Mutations in a minibinder against a Clostridioides difficile ArsR/SmtB family transcription factor

The binder covered a mostly helical surface of its target, an ArsR/SmtB family transcription factor from Clostridioides difficile, where small nonpolar patches lay among histidines, hydroxyl groups and charged side chains. Nothing was measured in a laboratory: every structure and every effect was a computed prediction.

Target sequence: MEQVKYEEMSNIFKALSDSNRIKIVDLLYKNGETCACNLLDEFNISQPTLSHHLKVLSDTGILLQRKEANWIHYRINDEKIIEIKEFFNNISK

Starting binder, 91 residues: GPSDEDLDEIFNAAREVGDEKVDEYVMDAVVLILYEPEKVEEAARKLREAAREVGVDESAADLVKELVENAGDPDAALDVIRKFVELLKSQ

Predicted starting complex, target first:
Amino acid sequence: MEQVKYEEMSNIFKALSDSNRIKIVDLLYKNGETCACNLLDEFNISQPTLSHHLKVLSDTGILLQRKEANWIHYRINDEKIIEIKEFFNNISK
Amino acid sequence: GPSDEDLDEIFNAAREVGDEKVDEYVMDAVVLILYEPEKVEEAARKLREAAREVGVDESAADLVKELVENAGDPDAALDVIRKFVELLKSQ
Repeated sequence: MEQVKYEEMSNIFKALSDSNRIKIVDLLYKNGETCACNLLDEFNISQPTLSHHLKVLSDTGILLQRKEANWIHYRINDEKIIEIKEFFNNISK
Repeated sequence: GPSDEDLDEIFNAAREVGDEKVDEYVMDAVVLILYEPEKVEEAARKLREAAREVGVDESAADLVKELVENAGDPDAALDVIRKFVELLKSQ
């Protein structure tokens, strides 16, 4: 259990170790659920590169997906964010 | 880690192949190489599936072997994937 927790946290930090992925998280936090098409407008990267970043974030549980017709919408997984905050709170004690 | 320009180059080239399965397999392989390099054999399998979709699995075999040999070097492994995608495009 504890080893799985450390590996999960390590994967989360790897996923967050990119400035564009941090910007994606911030935009979704501020704007709420957003479709991939609208996210692309905020970046100077190709659509498949944005899809890569979204996959990296989604694979760790930081983002949740919702398919609607031909579009994928993304939102912050609040439960995962709480887990990250609690991790830091525990080490500061 | 790789620049977004490096990623754009690989993924745009993969899209030019014109096969959605190829796009998916190449994406899966890149993520494995960058974030789970101990699973390089799974990344190799993804690239073999991409080559099979285009009908070039025999021609691509040396590049897939080179990927496995470079598993611990992300820059080298991505360069192999770049060459692999260019091979698929040339079909």

The binder's first helix presented D4, L7, D8, F11 and R15, mainly to the target stretch from I45 to H53. Its second helix set M27, D28, V31 and Y35 against target R21, S51, H52, K55 and V56. Each design was made from, and compared with, the best one so far, called the reference.

Changing M to F at position 27 was predicted to impair engagement with the target. The methionine had rested against target S51 and H52, and with phenylalanine the binder could not be placed reliably. The rigid ring may have been hard to accommodate in the starting interface.

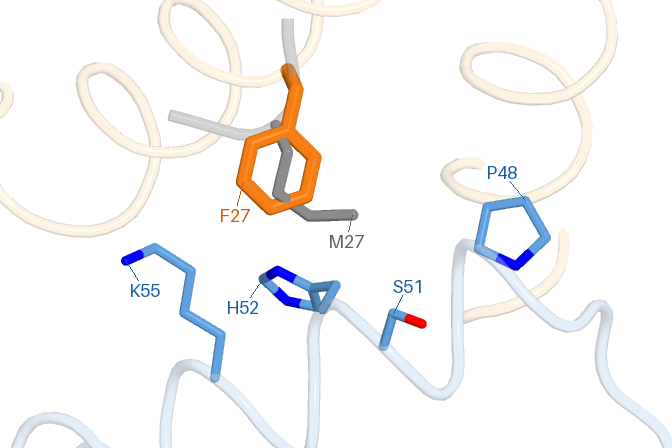
M to F at binder position 27, with the old side chain in gray, the new one in orange and target P48, S51, H52 and K55 in blue. Each close-up shows one of several predicted models, with close polar atoms joined by dashes; the text follows the consensus of the predictions, so the two can differ.

The design with D to L at position 4 was modelled to bind more weakly than the reference. The aspartate had hydrogen-bonded to target N20 and H53 and touched I45 and T49, although it lay near the like charge of D18. The mutant's placement was uncertain, perhaps because this reference depended on hydrogen bonds that leucine cannot make.

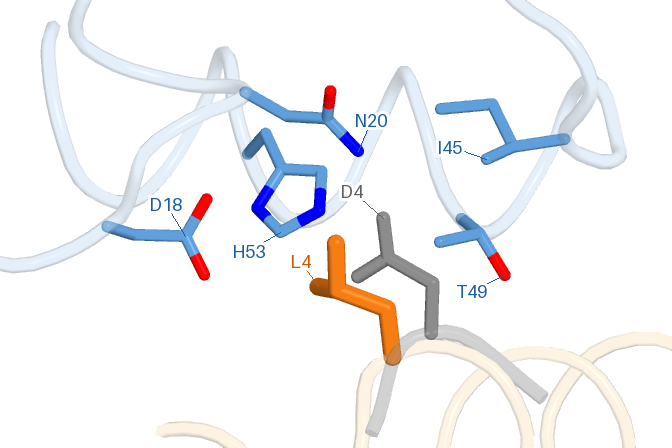
D to L at position 4, overlaid on the reference pose, with target D18, N20, I45, T49 and H53.

With L to V at position 7, predicted binding trailed that of the reference. The leucine had leaned on target T49, and no dependable complex emerged without it. Valine is shorter and less suited to a helix, either of which could have mattered.

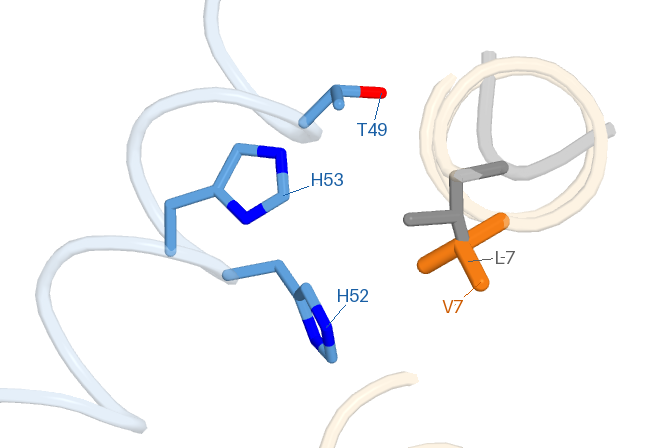
L to V at position 7, overlaid on the reference pose, with target T49, H52 and H53.

Introducing D to E at position 6 left the computed affinity about the same. Neither acid made a lasting contact with the target from this first-helix site, which probably explains why the extra length was tolerated. The mutation was not kept.

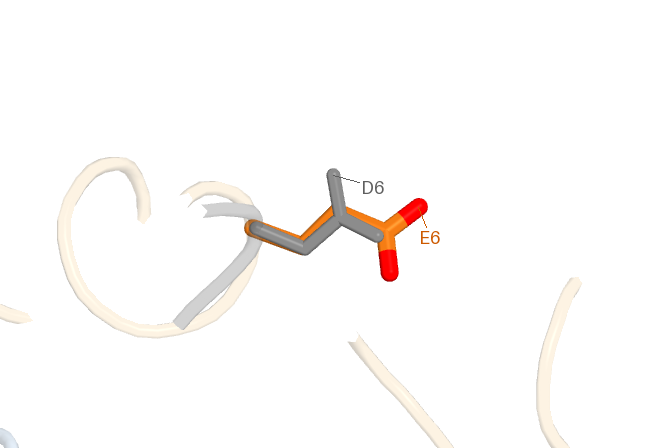
D to E at position 6, with no target residue near enough to be drawn.

The design with L to R at position 7 showed poorer predicted binding. Leucine's contact with target T49 gave way to an ill-defined complex. As with valine, the result suggested that leucine's nonpolar shape suited this site, and a long, charged side chain apparently did not replace it.

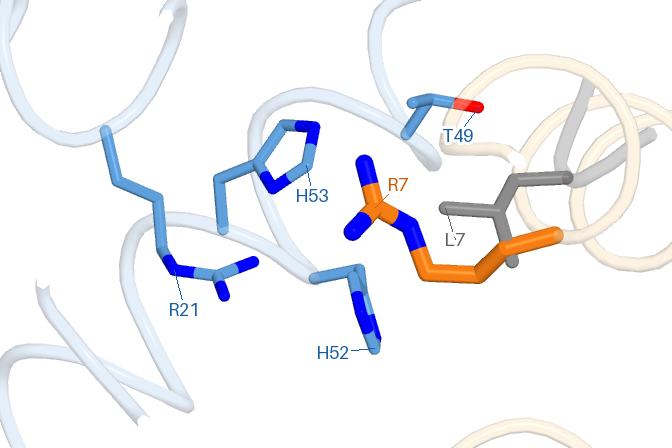
L to R at position 7, overlaid on the reference pose, with target R21, T49, H52 and H53.

With L to E at position 34, the binder was expected to hold the target about as well as the reference did. This second-helix leucine had only grazed target H52, whereas glutamate hydrogen-bonded to it. Binder M27 and Y35 gained contacts with target K55 and K14, respectively, while binder R15 lost its hydrogen bond to target Q47. The changes may have offset one another, and the reference stayed.

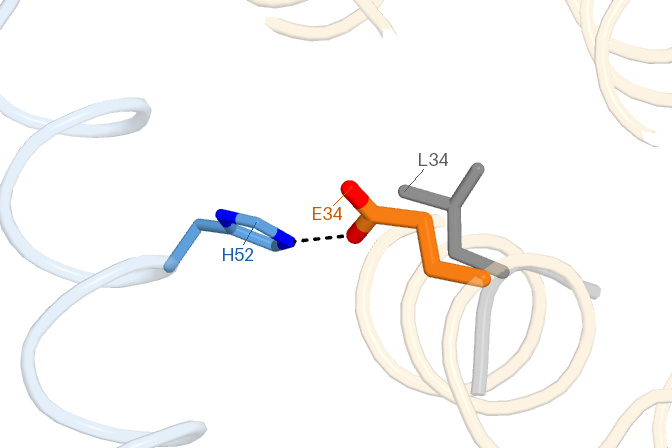
L to E at position 34, with target H52.

Combining D to L at position 4 with L to D at position 34 was predicted to impair engagement. The pair removed the aspartate bonded to target N20 and H53 and the leucine beside H52, leaving the binding arrangement unresolved. The position 4 mutation had already been unfavorable alone, so little could be inferred about position 34.

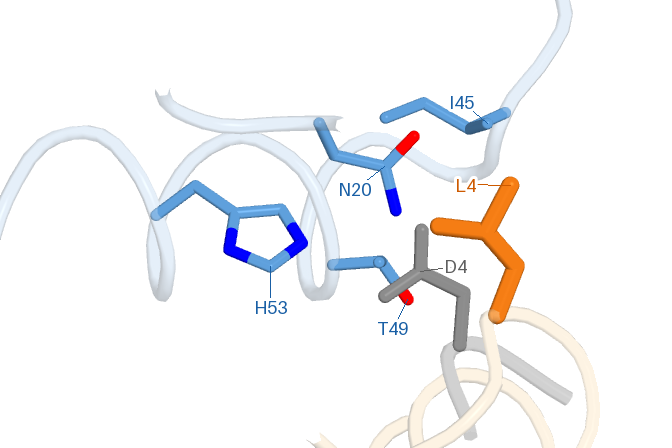
D to L at position 4, with target N20, I45, T49 and H53.

Against the reference, F to V at position 11 gave weaker modelled binding. The ring had spanned target P48, T49 and H52, and the valine design found no clear seat. A small branched side chain probably could not cover the same surface.

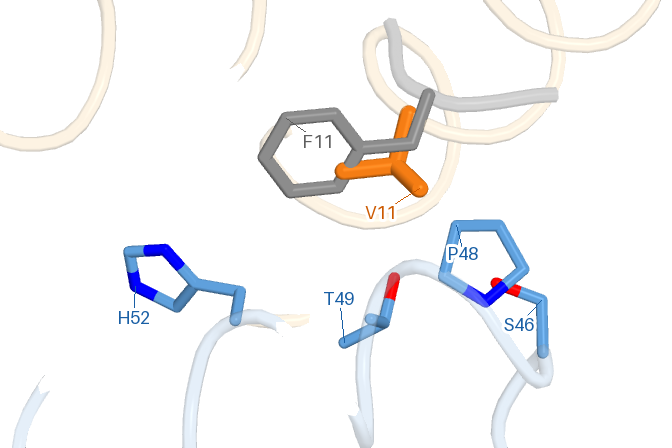
F to V at position 11, overlaid on the reference pose, with target S46, P48, T49 and H52.

With V to Y at position 31 and L to D at position 34, predicted binding surpassed that of the reference. Valine had touched only target K55, while tyrosine also reached V56 and D59. Binder D34 formed a salt bridge and a backbone hydrogen bond with target K14, and binder Y35 gained contact with target K14 and A15. Both wider coverage and charge pairing plausibly helped, but their shares were not separated. This design became the reference.

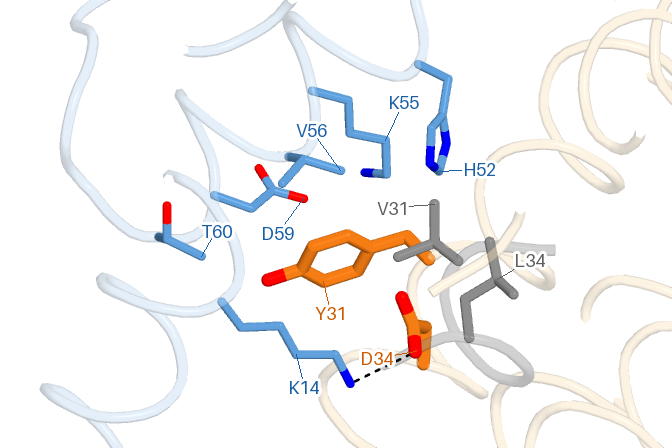
V to Y at position 31 and L to D at position 34, with target K14, H52, K55, V56, D59 and T60.

Introducing R to K at position 15 left predicted affinity essentially unchanged. Arginine had hydrogen-bonded to target Q47 and lain against P48, whereas lysine only brushed Q47. Those contacts therefore seemed to contribute little, and arginine was retained.

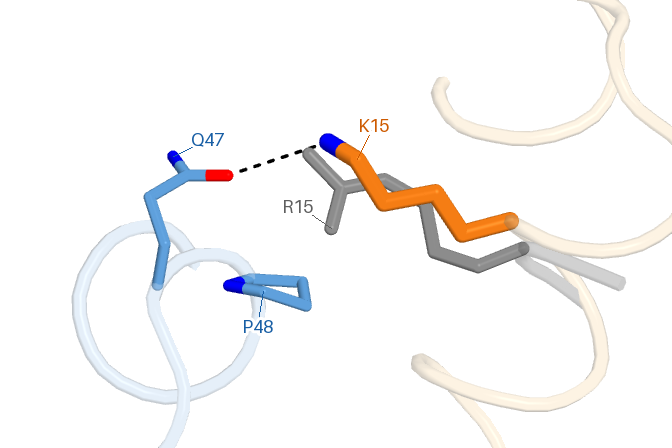
R to K at position 15, with target Q47 and P48.

The design with D to E at position 4 and L to T at position 7 showed far poorer computed binding. The aspartate had bonded to target N20 and H53, and the leucine had covered T49 and H52. No reliable complex was obtained. A longer acid may have fitted badly, or threonine may have offered too little nonpolar surface.

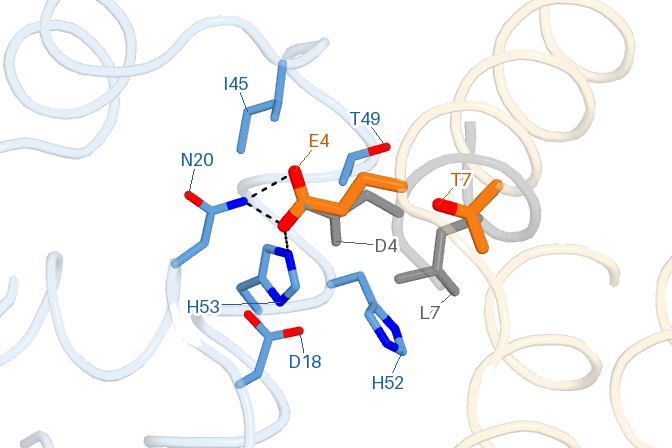
D to E at position 4 and L to T at position 7, with target D18, N20, I45, T49, H52 and H53.

With Y to N at position 31, the binder was expected to bind less tightly than the reference. Tyrosine had stretched across target K55, V56 and D59, and the small, polar asparagine left the binder's position in doubt. Because binder D34 was still present, this suggested that the tyrosine mattered in itself.

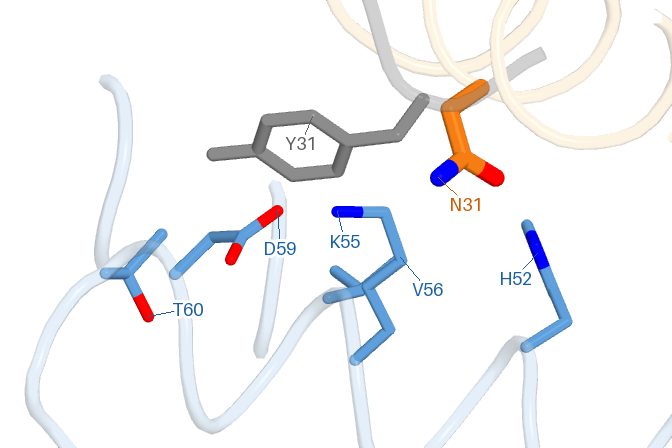
Y to N at position 31, with target H52, K55, V56, D59 and T60.

Changing F to Q at position 11 was predicted to impair engagement severely. Without the ring over target P48, T49 and H52, the complex was poorly defined. Glutamine is longer than the valine tried earlier, but it likewise lacks the broad nonpolar face that this patch appeared to favor.

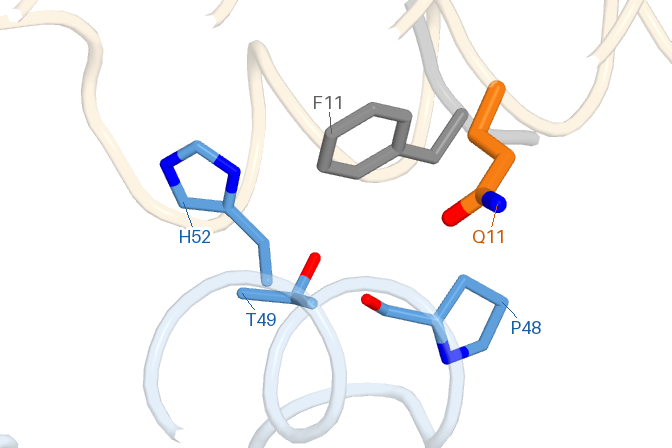
F to Q at position 11, with target P48, T49 and H52.

The design with F to W at position 11 and Y to Q at position 31 was modelled to bind much more weakly than the reference. It replaced the rings lying on target P48, T49 and H52 and on K55, V56 and D59, and gave no trustworthy arrangement. Tryptophan may have been too bulky, but it was never tested apart from the loss of tyrosine.

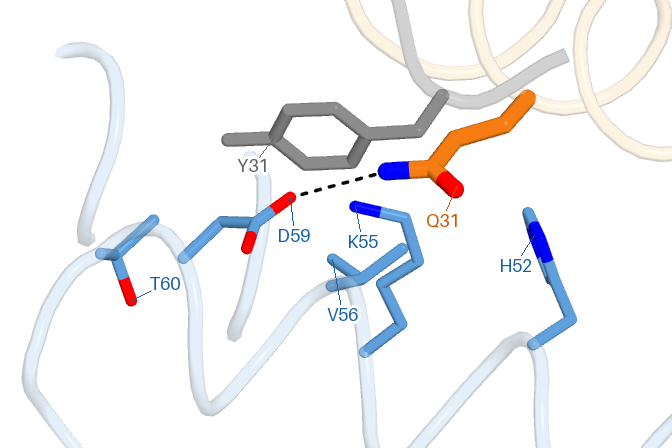
Y to Q at position 31, with target H52, K55, V56, D59 and T60.

With M to F at position 27, predicted binding exceeded that of the reference. Phenylalanine kept methionine's contacts with target S51, H52 and K55, though not P48. Binder Y31 now touched target H52 and exchanged its packing against D59 for a hydrogen bond, and binder D8 gained packing with target S46. Binder D28 lost its salt bridge to target K55, and binder R15 its contact with target P48. The same mutation had been unfavorable in the starting design, so the ring's benefit seemed to depend on binder Y31, D34 or both. It was carried forward.

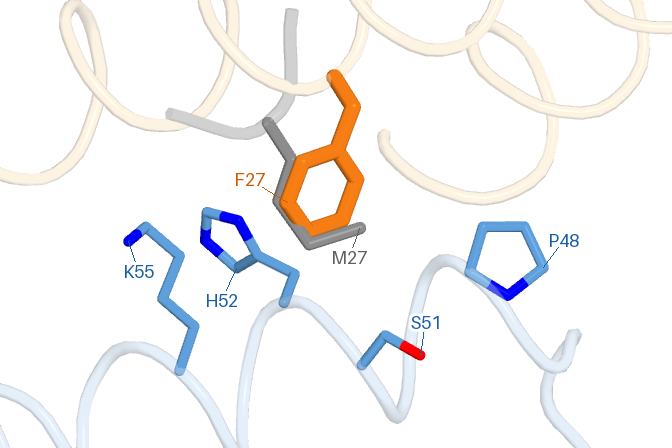
M to F at position 27, with target P48, S51, H52 and K55.

Introducing D to L at position 4 increased the predicted affinity. Leucine gave up the hydrogen bonds to target N20 and H53 and settled against N20 and I45, removing an acid from beside target D18. Binder L7 gained contact with target H53. Binder D34 gained a salt bridge to target R21, although it lost its backbone hydrogen bond to K14 and itself approached D18. Leucine had twice been part of weaker designs, and the remodelled second helix may now have held well enough to make the aspartate's bonds dispensable. This design became the reference.

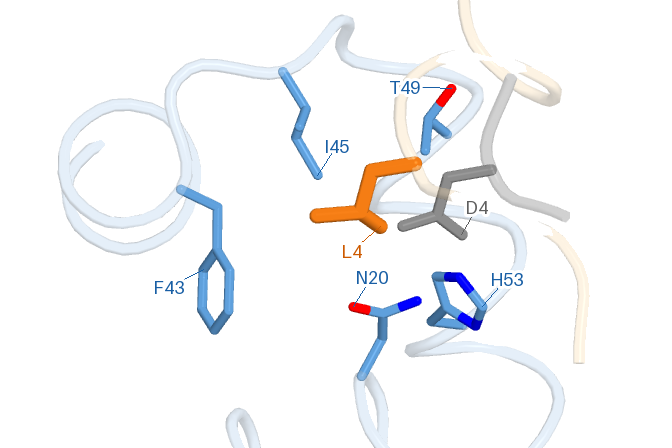
D to L at position 4, with target N20, F43, I45, T49 and H53.

The design with L to D at position 4 and Y to V at position 31 showed much poorer predicted binding. Aspartate recovered its bonds to target N20 and H53, along with its proximity to D18. Valine still touched target H52 and K55 but missed V56 and D59. Binder L7 lost contact with target H53, and binder E36 came near the like charge of target D59. Both reversions probably contributed, and the restored hydrogen bonds did not compensate.

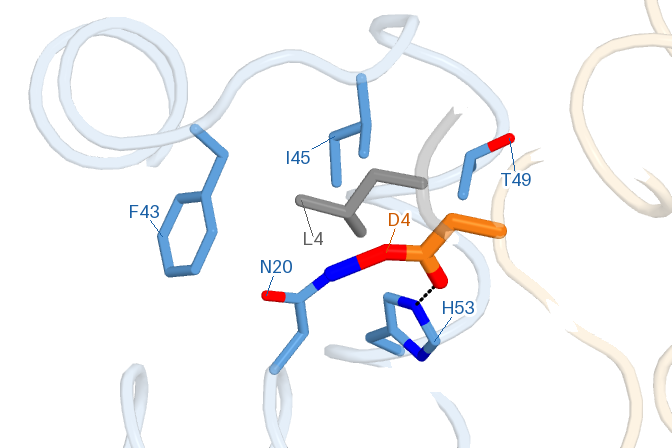
L to D at position 4, with target N20, F43, I45, T49 and H53.

With Y to Q at position 31 and D to E at position 34, the binder was expected to bind far less tightly than the reference. Tyrosine had covered target H52, K55 and V56 and bonded to D59, while aspartate had paired with R21 and bonded to H52. The mutant could not be positioned with any certainty. Loss of the ring was a likely cause, but the effect of the longer acid was not isolated.

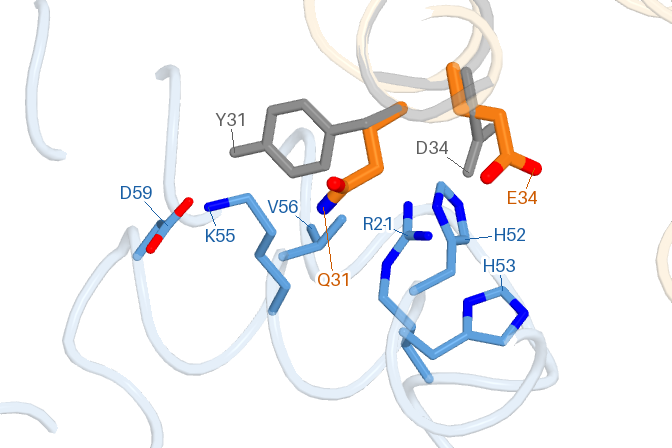
Y to Q at position 31 and D to E at position 34, overlaid on the reference pose, with target R21, H52, H53, K55, V56 and D59.

Changing D to I at position 8 was predicted to impair engagement greatly. The aspartate had touched target I45 and hydrogen-bonded to T49 and to both the side chain and backbone of S46. Isoleucine yielded no convincing complex, probably because its side chain cannot satisfy these polar groups where a target loop enters a helix.

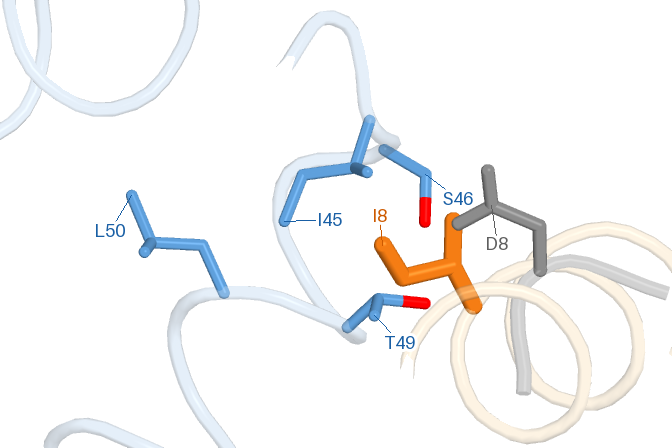
D to I at position 8, overlaid on the reference pose, with target I45, S46, T49 and L50.

The best design overall carried D to L at position 4, M to F at position 27, V to Y at position 31 and L to D at position 34. Its interface was modelled with confidence, and it was predicted to bind far better than the starting design.

Final sequence: GPSLEDLDEIFNAAREVGDEKVDEYVFDAVYLIDYEPEKVEEAARKLREAAREVGVDESAADLVKELVENAGDPDAALDVIRKFVELLKSQ

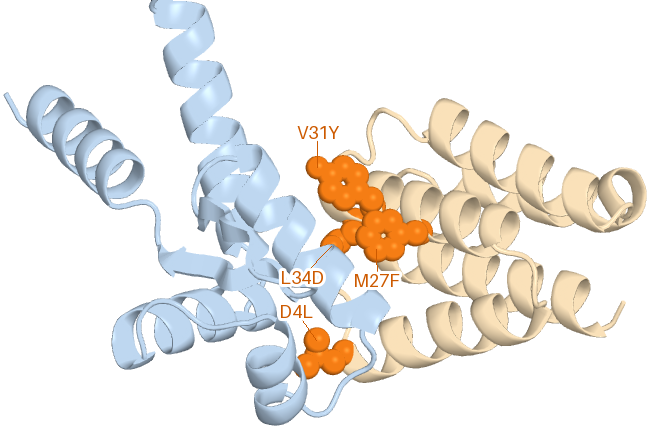
The whole final complex, with the target in pale blue, the binder in pale orange and the side chains that differ from the start as orange spheres.

On the binder's first helix, the predictions favored aspartate at position 8 to bond with target S46 and T49, leucine at 7 against T49, H52 and H53, and phenylalanine at 11 over P48, T49 and H52. On the second helix, they favored tyrosine at 31 to cover target H52, K55 and V56 and bond with D59. Binder D34, near target R21, and binder Y35, over target K14, A15, V56 and T60, completed that face, though neither contribution was isolated. Phenylalanine at 27 and leucine at 4 helped only after other changes were in place, so a rejected mutation could be worth retesting in an altered interface. Conservative changes at binder positions 6 and 15 made little difference. The predictions argued against shortening or charging position 7, making position 8 nonpolar, and replacing the rings at 11 and 31 with smaller or nonaromatic polar side chains.